The target is ferrous iron transport protein A from Bacillota: MQSLQIPLSKLEKGESGKVRQLNISSDLRRRLLDLGCIEGTLITYLQASPANDPIAYRIRGSVLALRKDVSDQIFIVKEESL

The starting binder is a nanobody of 126 residues: QVQLVESGGGLVQAGDSLRLSCAASGRTSSLFQMAWFRQAPGKEREFVAAIFPFFPLAYYADSVRGRFTISKDNAKNTVNLRMNSLKSEDTAIYYCAAAESGEIVAVDFIGDYNYWGQGTQVTVSS

This is the structural model for those sequences.
Amino acid sequence: MQSLQIPLSKLEKGESGKVRQLNISSDLRRRLLDLGCIEGTLITYLQASPANDPIAYRIRGSVLALRKDVSDQIFIVKEESL
Amino acid sequence: QVQLVESGGGLVQAGDSLRLSCAASGRTSSLFQMAWFRQAPGKEREFVAAIFPFFPLAYYADSVRGRFTISKDNAKNTVNLRMNSLKSEDTAIYYCAAAESGEIVAVDFIGDYNYWGQGTQVTVSS
Repeated sequence: MQSLQIPLSKLEKGESGKVRQLNISSDLRRRLLDLGCIEGTLITYLQASPANDPIAYRIRGSVLALRKDVSDQIFIVKEESL
Repeated sequence: QVQLVESGGGLVQAGDSLRLSCAASGRTSSLFQMAWFRQAPGKEREFVAAIFPFFPLAYYADSVRGRFTISKDNAKNTVNLRMNSLKSEDTAIYYCAAAESGEIVAVDFIGDYNYWGQGTQVTVSS
């Protein structure tokens, strides 16, 4: 079953996706891995700042605010809404 | 620089309520989020609650959810923690913390907080 990978930055309000790859610099990649953002991790969109950047996401029970240049480099498969 | 000053700590009985305040001064426009952490004797400092100044969503540790309420008064640059139904295990030094914006900011990660207050003691007697 092949699913379209999209950047995390394309996730919309209330949606979730599972991480497929991190196409990001080694420094930020290490930080994301330490925070539990690894392949298969569920990420849920929570809320955007007023300027739509950064956006708050739920990742492994924590909340992270990510700038767009970071969320552009995290690739996910969106979970289907029910 | 940013300075944080906590107030409102004290000695209370189990079941009581208490309100902590944290006043921020200095270059507060650089702050992205504010939080409360606490440290019980012999334990590591742990996350209690956080709020983002730009979108007032509050996040809580599981141990305090439903009992504690964090809020921000933007006019006074003050973050408050209302603590209801206090338990003896809530006894700790409570620290106010603030983080500047960055590419990644984790709400409950102690290492993301750049500024810290001196702490205020809360003691809950049984």

The site spans a helical patch of the target (Leu28, Arg31, Leu32, Leu35), a strand running from Ser62 to Leu66, and a neighbouring surface around Gln47 to Pro50 and Pro54 to Ala56. The binder's CDR3 pairs with that strand through backbone hydrogen bonds and reaches the helix, while CDR2 lays aromatic side chains on the neighbouring surface. Residues are numbered sequentially along each chain, not by an antibody scheme. All structures and changes in binding described here come from computation, not measurement.

## Round 1: D112E

D112E is predicted to weaken affinity for the target greatly. The binder's Asp112, in CDR3, forms a salt bridge with the target's Arg31, and glutamate keeps it. However, binder Phe109 loses contact with Arg31, and binder Ser101 loses its hydrogen bond to target Arg67. The extra methylene may force the loop to shift to preserve the charge pair.

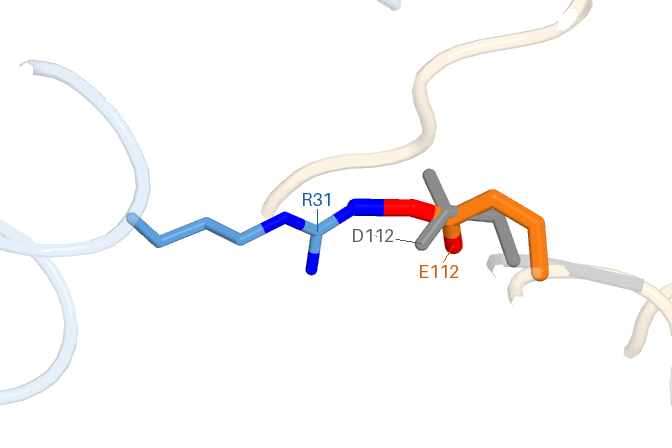
D112E beside target Arg31, with the old side chain in gray, the new one in orange and the target in blue. Here and below, any dashes link polar atoms that lie close in one sampled model; the text follows the consensus of the predictions, so the two can differ.

## Round 2: A106S

Modelling A106S suggests poorer binding. The binder's Ala106, in CDR3, rests against target Leu35 and Leu64, whereas serine reaches only Leu64. The same Ser101 and Phe109 contacts disappear as in round 1. A short side chain ending in a hydroxyl probably covers this pair of leucines less well.

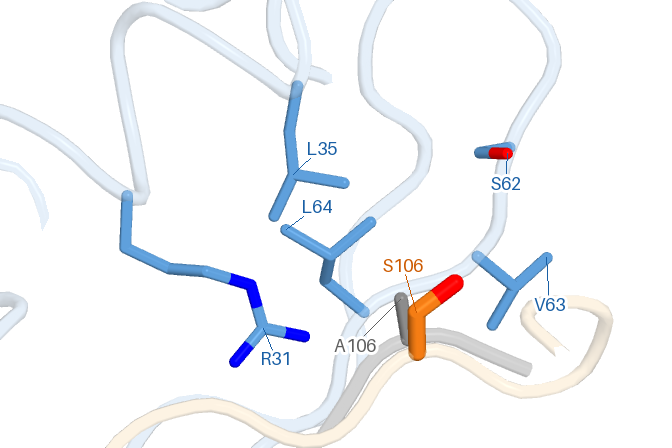
A106S with target Arg31, Leu35 and Ser62 to Leu64.

## Round 3: F32L+F54I+V107A

F32L+F54I+V107A renders the binder more potent in the prediction, and this design becomes the current lead. In CDR1, leucine at 32 only grazes target Pro54 and Ala65, where phenylalanine packed. In CDR2, Ile54 adds target Ser49 to the existing Pro50 contact. In CDR3, Ala107 retains both packing and backbone bonding with target Val63.

Nearby, binder Phe55 gains target Pro54 and Ile55, and binder Tyr59 gains a hydrogen bond to the backbone of target Gly61. Binder Ser101 lets go of target Arg67, and binder Ile104 of target Leu64. Smaller side chains may let CDR2 settle closer, but no single mutation can be credited.

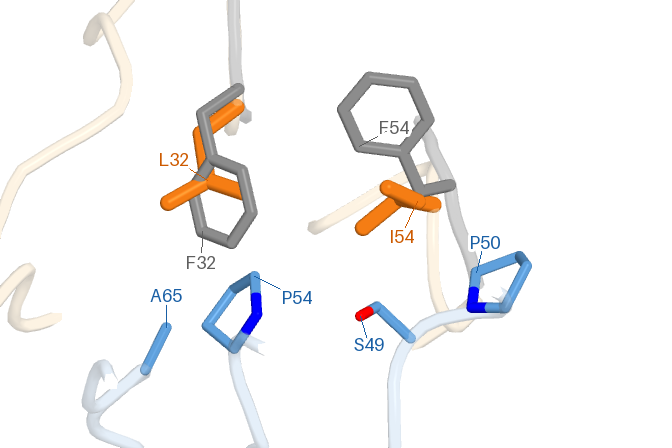
F54I and F32L with target Ser49, Pro50, Pro54 and Ala65.

## Round 4: D112A

With D112A, predicted affinity falls sharply. Alanine cannot form the salt bridge to target Arg31, and the complex no longer takes a reliable modelled pose. Together with round 1, this suggests that binder position 112 needs both the charge and the short reach of aspartate.

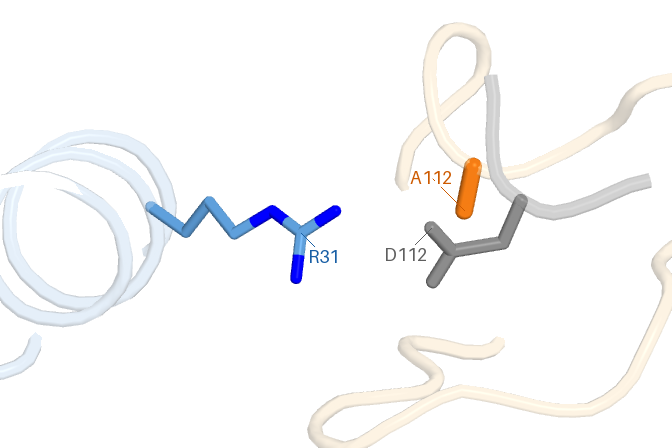
D112A beside target Arg31.

## Round 5: I104Q

The calculation for I104Q suggests much poorer binding. The binder's Ile104, in CDR3, nestles among target Leu28, Arg31, Leu32, Leu66 and Val70; glutamine keeps only Leu28. Binder Glu103 also loses its contact with Leu28 and its backbone bond to target Arg67. A polar amide seems ill suited to this largely hydrophobic pocket, and a new backbone hydrogen bond from binder Pro56 to target Gln47 does not compensate.

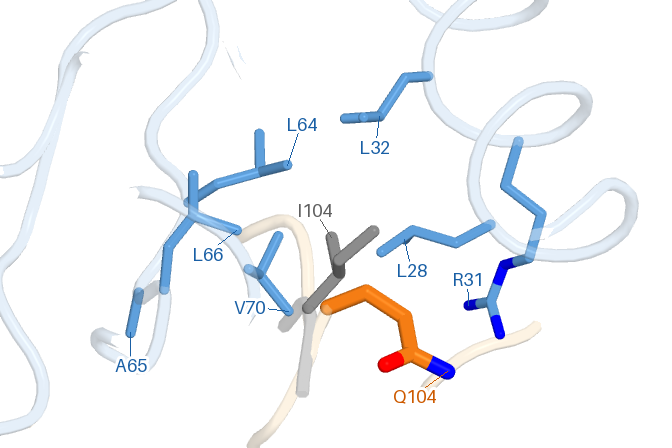
I104Q among target Leu28, Arg31, Leu32, Leu66 and Val70.

## Round 6: L32I+P56A+G102F

L32I+P56A+G102F makes the binder far less potent in the model. All three positions are peripheral: binder Ile32 just brushes target Ala65, Ala56 loses proline's faint contact with target Gln47, and Phe102 engages target Arg67 hardly more than glycine did. Binder Ile54 and Tyr59 lose packing on target Pro50 and Gly61, respectively. These small changes do not explain so large a drop, though replacing a proline and a glycine could alter loop shape.

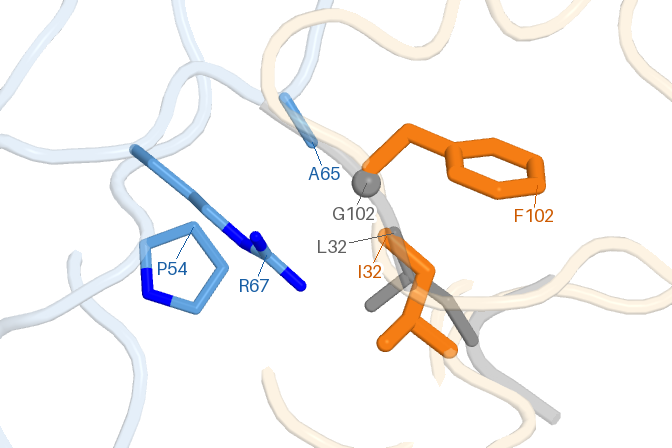
L32I and G102F with target Pro54, Ala65 and Arg67.

## Round 7: L32Y+F55W+E103S

L32Y+F55W+E103S is expected to weaken affinity substantially. Binder Tyr32 packs against target Pro54. Tryptophan at binder position 55 hydrogen bonds to the backbone of target Ala48 but gives up phenylalanine's contacts with Ile55, Ala56 and Ala65 and its backbone bond to Gln47. Binder Ser103 replaces a like-charge approach to target Asp69 with a hydrogen bond, yet loses target Leu28 and Val70. New polar bonds apparently fail to repay the lost packing, although the three effects cannot be separated.

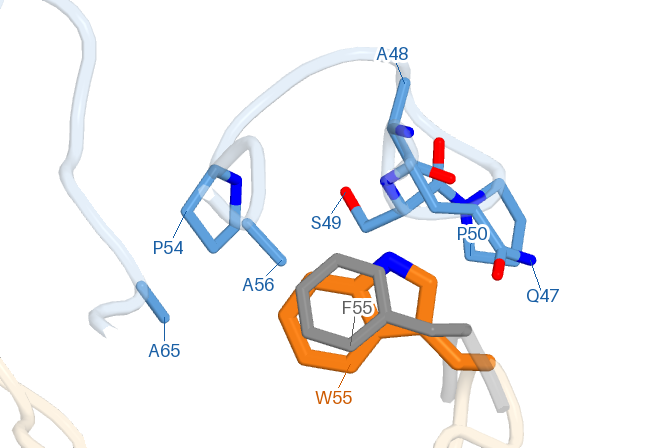
F55W with target Gln47 to Pro50, Pro54, Ala56 and Ala65.

## Round 8: L57H+I104T

Modelling L57H+I104T points to far poorer binding. In the current lead, binder Leu57 in CDR2 touches target Leu46, and Ile104 fills the hydrophobic pocket. With both made more polar, no trustworthy pose emerges. Threonine is branched like isoleucine but smaller, so it may underfill the pocket; the histidine could also contribute.

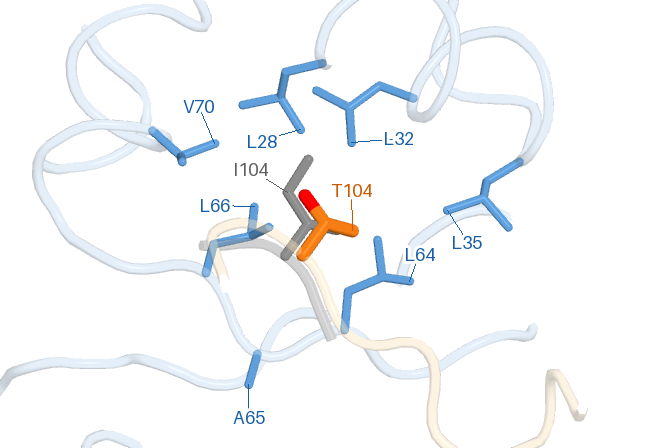
I104T among target Leu28, Leu32, Leu35, Leu64 to Leu66 and Val70.

## Round 9: F55I+E103L+A106N

F55I+E103L+A106N renders the binder much less potent by prediction. Binder Ile55 retains most of phenylalanine's neighbours but loses target Ala65 and the backbone bond to Gln47. Binder Leu103 keeps its predecessor's packing and adds target Arg67, while Asn106 still meets target Leu35 and Leu64. Binder Ile54 and Tyr59 also shed contacts. The visible losses cluster in CDR2, which casts suspicion on F55I without isolating it.

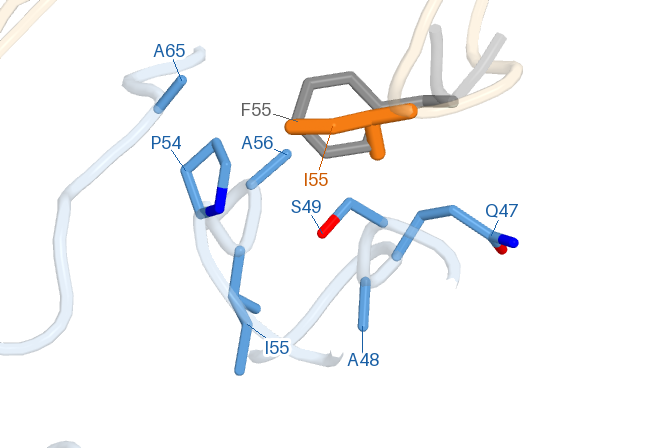
F55I with target Gln47 to Ser49, Pro54 to Ala56 and Ala65.

## Round 10: I104L

I104L lowers the predicted affinity. Leucine sits differently in the pocket, gaining target Leu35 and Leu64 and a backbone hydrogen bond to Arg31, but leaving Leu28 and Val70. Binder Leu57 also loses target Leu46. Since the two side chains are isomers, the pocket appears to read shape as well as hydrophobicity.

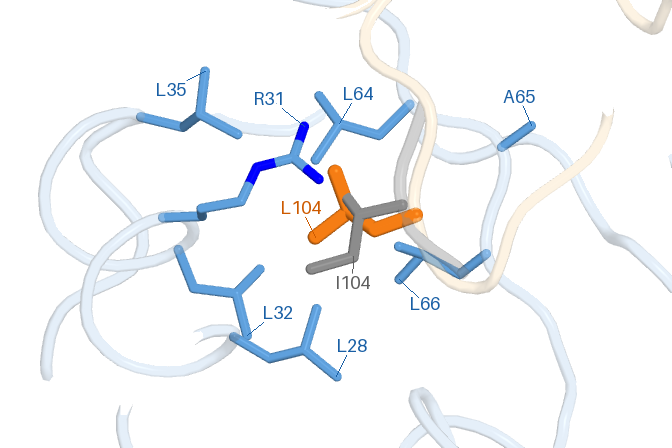
I104L among target Leu28, Arg31, Leu32, Leu35 and Leu64 to Leu66.

## Round 11: L32K+P56V+S101D

The model for L32K+P56V+S101D suggests poorer binding. Binder Lys32 and Val56 lose the faint contacts of their predecessors, and Asp101 comes only marginally within reach of target Arg67. Binder Leu57 slips off target Leu46, and Ile104 off target Leu28. The new charges find no firm partners, so they probably offer nothing to offset that lost packing.

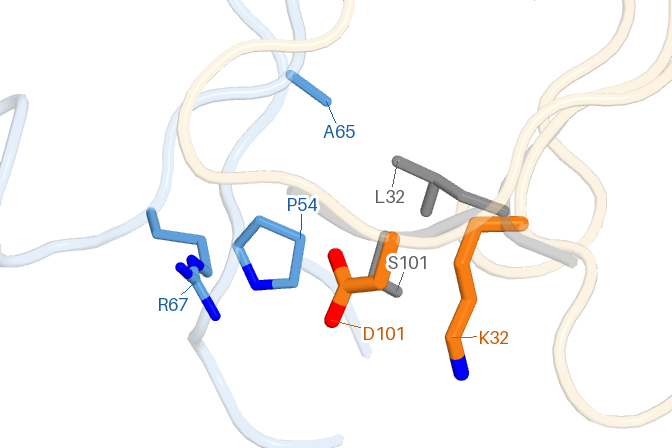
L32K and S101D with target Pro54, Ala65 and Arg67.

## Round 12: Y59L

Y59L leaves the binder about equally potent in the prediction, so the current lead stays. The binder's Tyr59, in CDR2, hydrogen bonds to the backbone of target Gly61 and lies against Gly61, Ser62 and Val63. Leucine keeps only Ser62, while binder Phe109 picks up target Leu35. The tyrosine's contacts seem to be worth less than their appearance suggests.

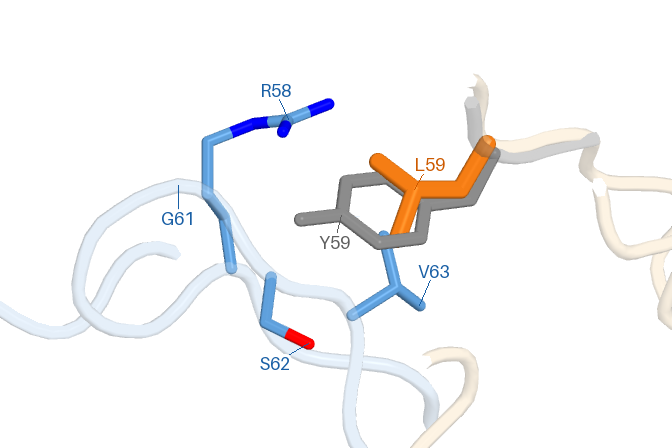
Y59L with target Arg58 and Gly61 to Val63.

## Round 13: Y59S

Y59S leaves predicted affinity essentially as it is, and is not carried forward. Serine touches only target Val63, with neither the ring nor the bond to Gly61. Aromatic, aliphatic and small polar residues thus perform alike at binder position 59, perhaps because water competes for this part of the surface.

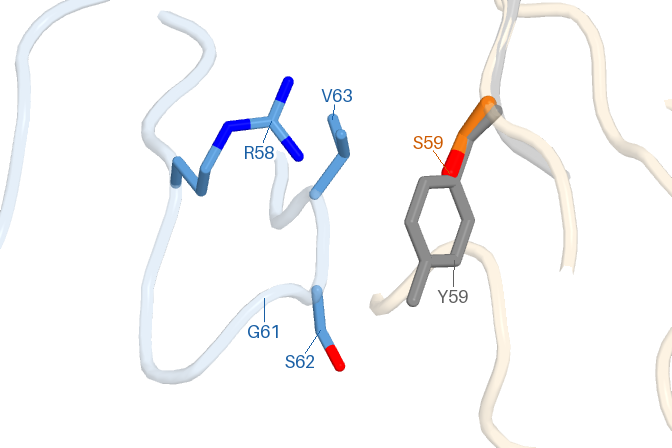
Y59S with target Arg58 and Gly61 to Val63.

## Round 14: F55I+D108S

Modelling F55I+D108S indicates weaker binding. Binder Ile55 here misses target Pro54 and Ala65, along with the backbone bond to Gln47. In CDR3, Asp108 hydrogen bonds to target Ser62, which its serine replacement scarcely reaches. Either loss could matter, but as in round 9, isoleucine covers less of the surface than the flat phenyl ring.

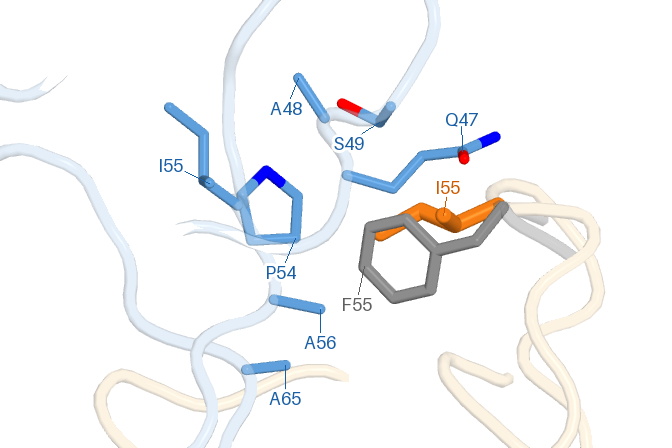
F55I against target Gln47 to Ser49, Pro54 to Ala56 and Ala65.

## Round 15: E103P

E103P renders the binder more potent in the model and joins the current lead. Binder Glu103 placed a negative charge near target Asp69. Proline removes it, keeps the Leu28 contact and the backbone bond with target Arg67, and trades packing on Val70 for packing on Arg67. Relief of repulsion and a stiffer CDR3 are both plausible causes. Serine and leucine also removed the charge, but other mutations obscured their effects.

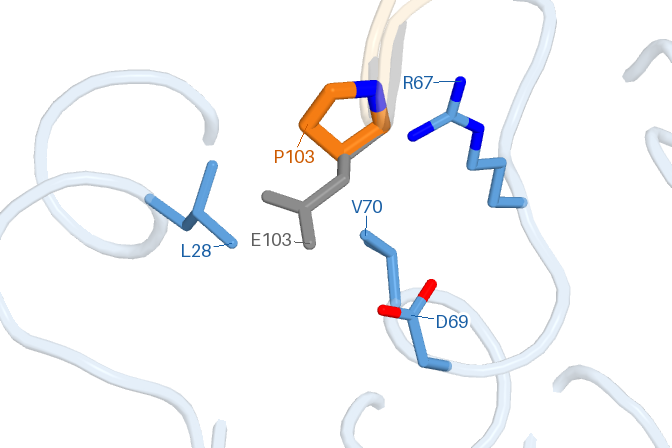
E103P with target Leu28, Arg67, Asp69 and Val70.

## Round 16: S101D+P103Y+D112E

S101D+P103Y+D112E is predicted to weaken affinity severely. Binder Asp101 gains a salt bridge with target Arg67, and Tyr103 lies against target Arg67, Asp69 and Val70 but leaves Leu28. Binder Glu112 still pairs with target Arg31, while Phe109 again loses that arginine. D112E alone carried a large predicted penalty in round 1, making it a likely contributor, though losing the proline may add to it.

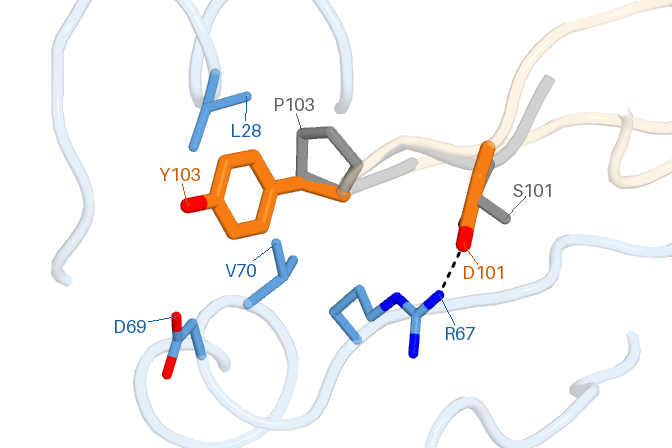
P103Y and S101D with target Leu28, Arg67, Asp69 and Val70.

## Round 17: I104L

Modelling I104L, now beside binder Pro103, again suggests poorer binding. Leucine contacts target Leu32, Leu64 and Leu66 and makes a backbone hydrogen bond to Arg31, but once more abandons Leu28 and Val70. The same result in two backgrounds supports the inference that isoleucine's branching fits this pocket better.

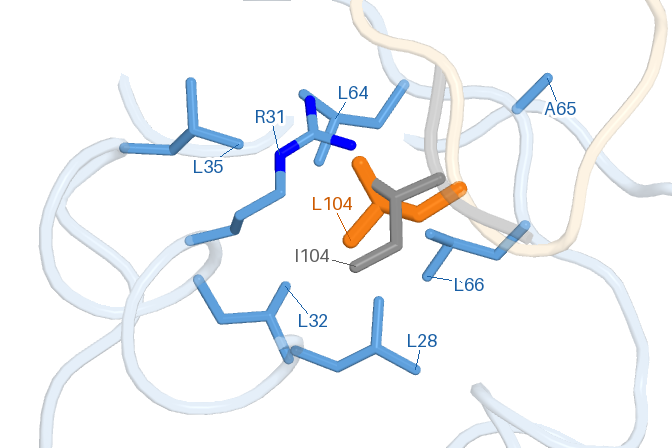
I104L with target Leu28, Arg31, Leu32, Leu35 and Leu64 to Leu66.

## Round 18: Q33A+A106N

Q33A+A106N makes the binder more potent by prediction, and both mutations enter the current lead. Binder position 33, in CDR1, has no lasting target contact before or after. Asn106 packs against target Leu35 and Leu64 as alanine did, and binder Phe109 loses target Arg31. These contacts do not account for the gain, and neither mutation is tested alone. Still, asparagine keeps the Leu35 contact that serine lost, so polarity by itself is probably not the obstacle at 106.

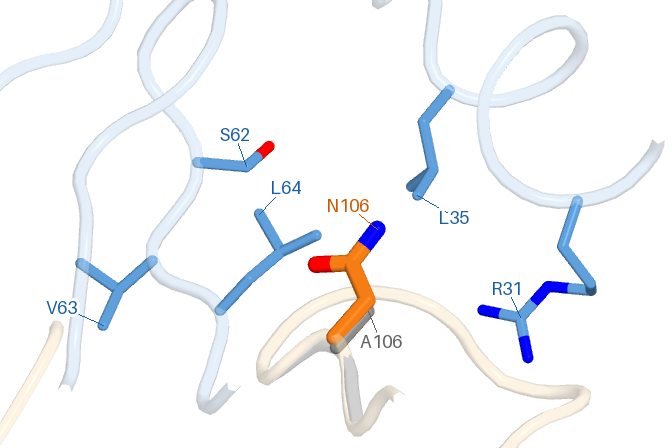
A106N with target Arg31, Leu35 and Ser62 to Leu64.

## The resulting design

The best design overall carries F32L+Q33A+F54I+E103P+A106N+V107A. It has a confidently modelled interface and is predicted to bind far better than the starting nanobody.

Its sequence is: QVQLVESGGGLVQAGDSLRLSCAASGRTSSLLAMAWFRQAPGKEREFVAAIFPIFPLAYYADSVRGRFTISKDNAKNTVNLRMNSLKSEDTAIYYCAAAESGPIVNADFIGDYNYWGQGTQVTVSS

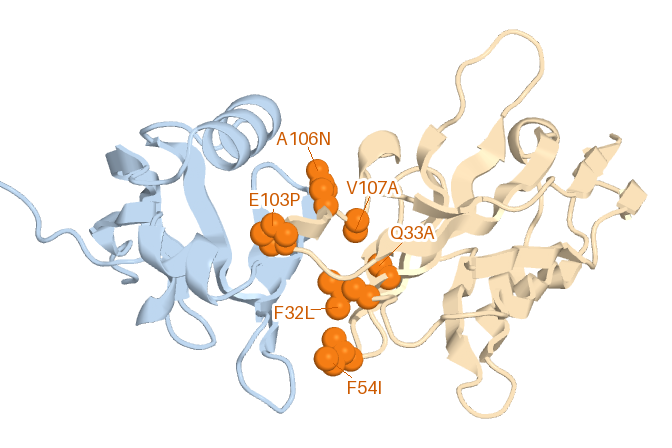
The whole final complex, with the target in pale blue, the binder in pale orange and side chains that differ from the start as orange spheres.

## What the target asks of a binder

The predictions favor a CDR3 that pairs its backbone, at positions 103, 105 and 107, with target Arg67, Ala65 and Val63. Two side chains appear to anchor it: Ile104 in the pocket lined by target Leu28, Leu32, Leu66 and Val70, and Asp112 opposite target Arg31. Even the conservative substitutes, leucine at 104 and glutamate at 112, lower predicted affinity. Glutamine at 104 and alanine at 112 are also to be avoided.

At binder position 103, the predictions prefer proline to an acid near target Asp69. At 106 they favor a residue that touches both target Leu35 and Leu64, as alanine and asparagine do and serine does not. Binder Asp108, bonded to target Ser62, is worth retaining on weaker evidence.

In CDR2, Phe55 makes the broadest contact, from target Gln47 across to Ala65. Every design that replaces it fares worse in the model, although always with other mutations present. Binder position 59 is tolerant, and smaller residues at 32, 33, 54 and 107 appear in favored combinations. Throughout, the predictions give little reason to chase an extra hydrogen bond or salt bridge at the expense of the fit at these central positions.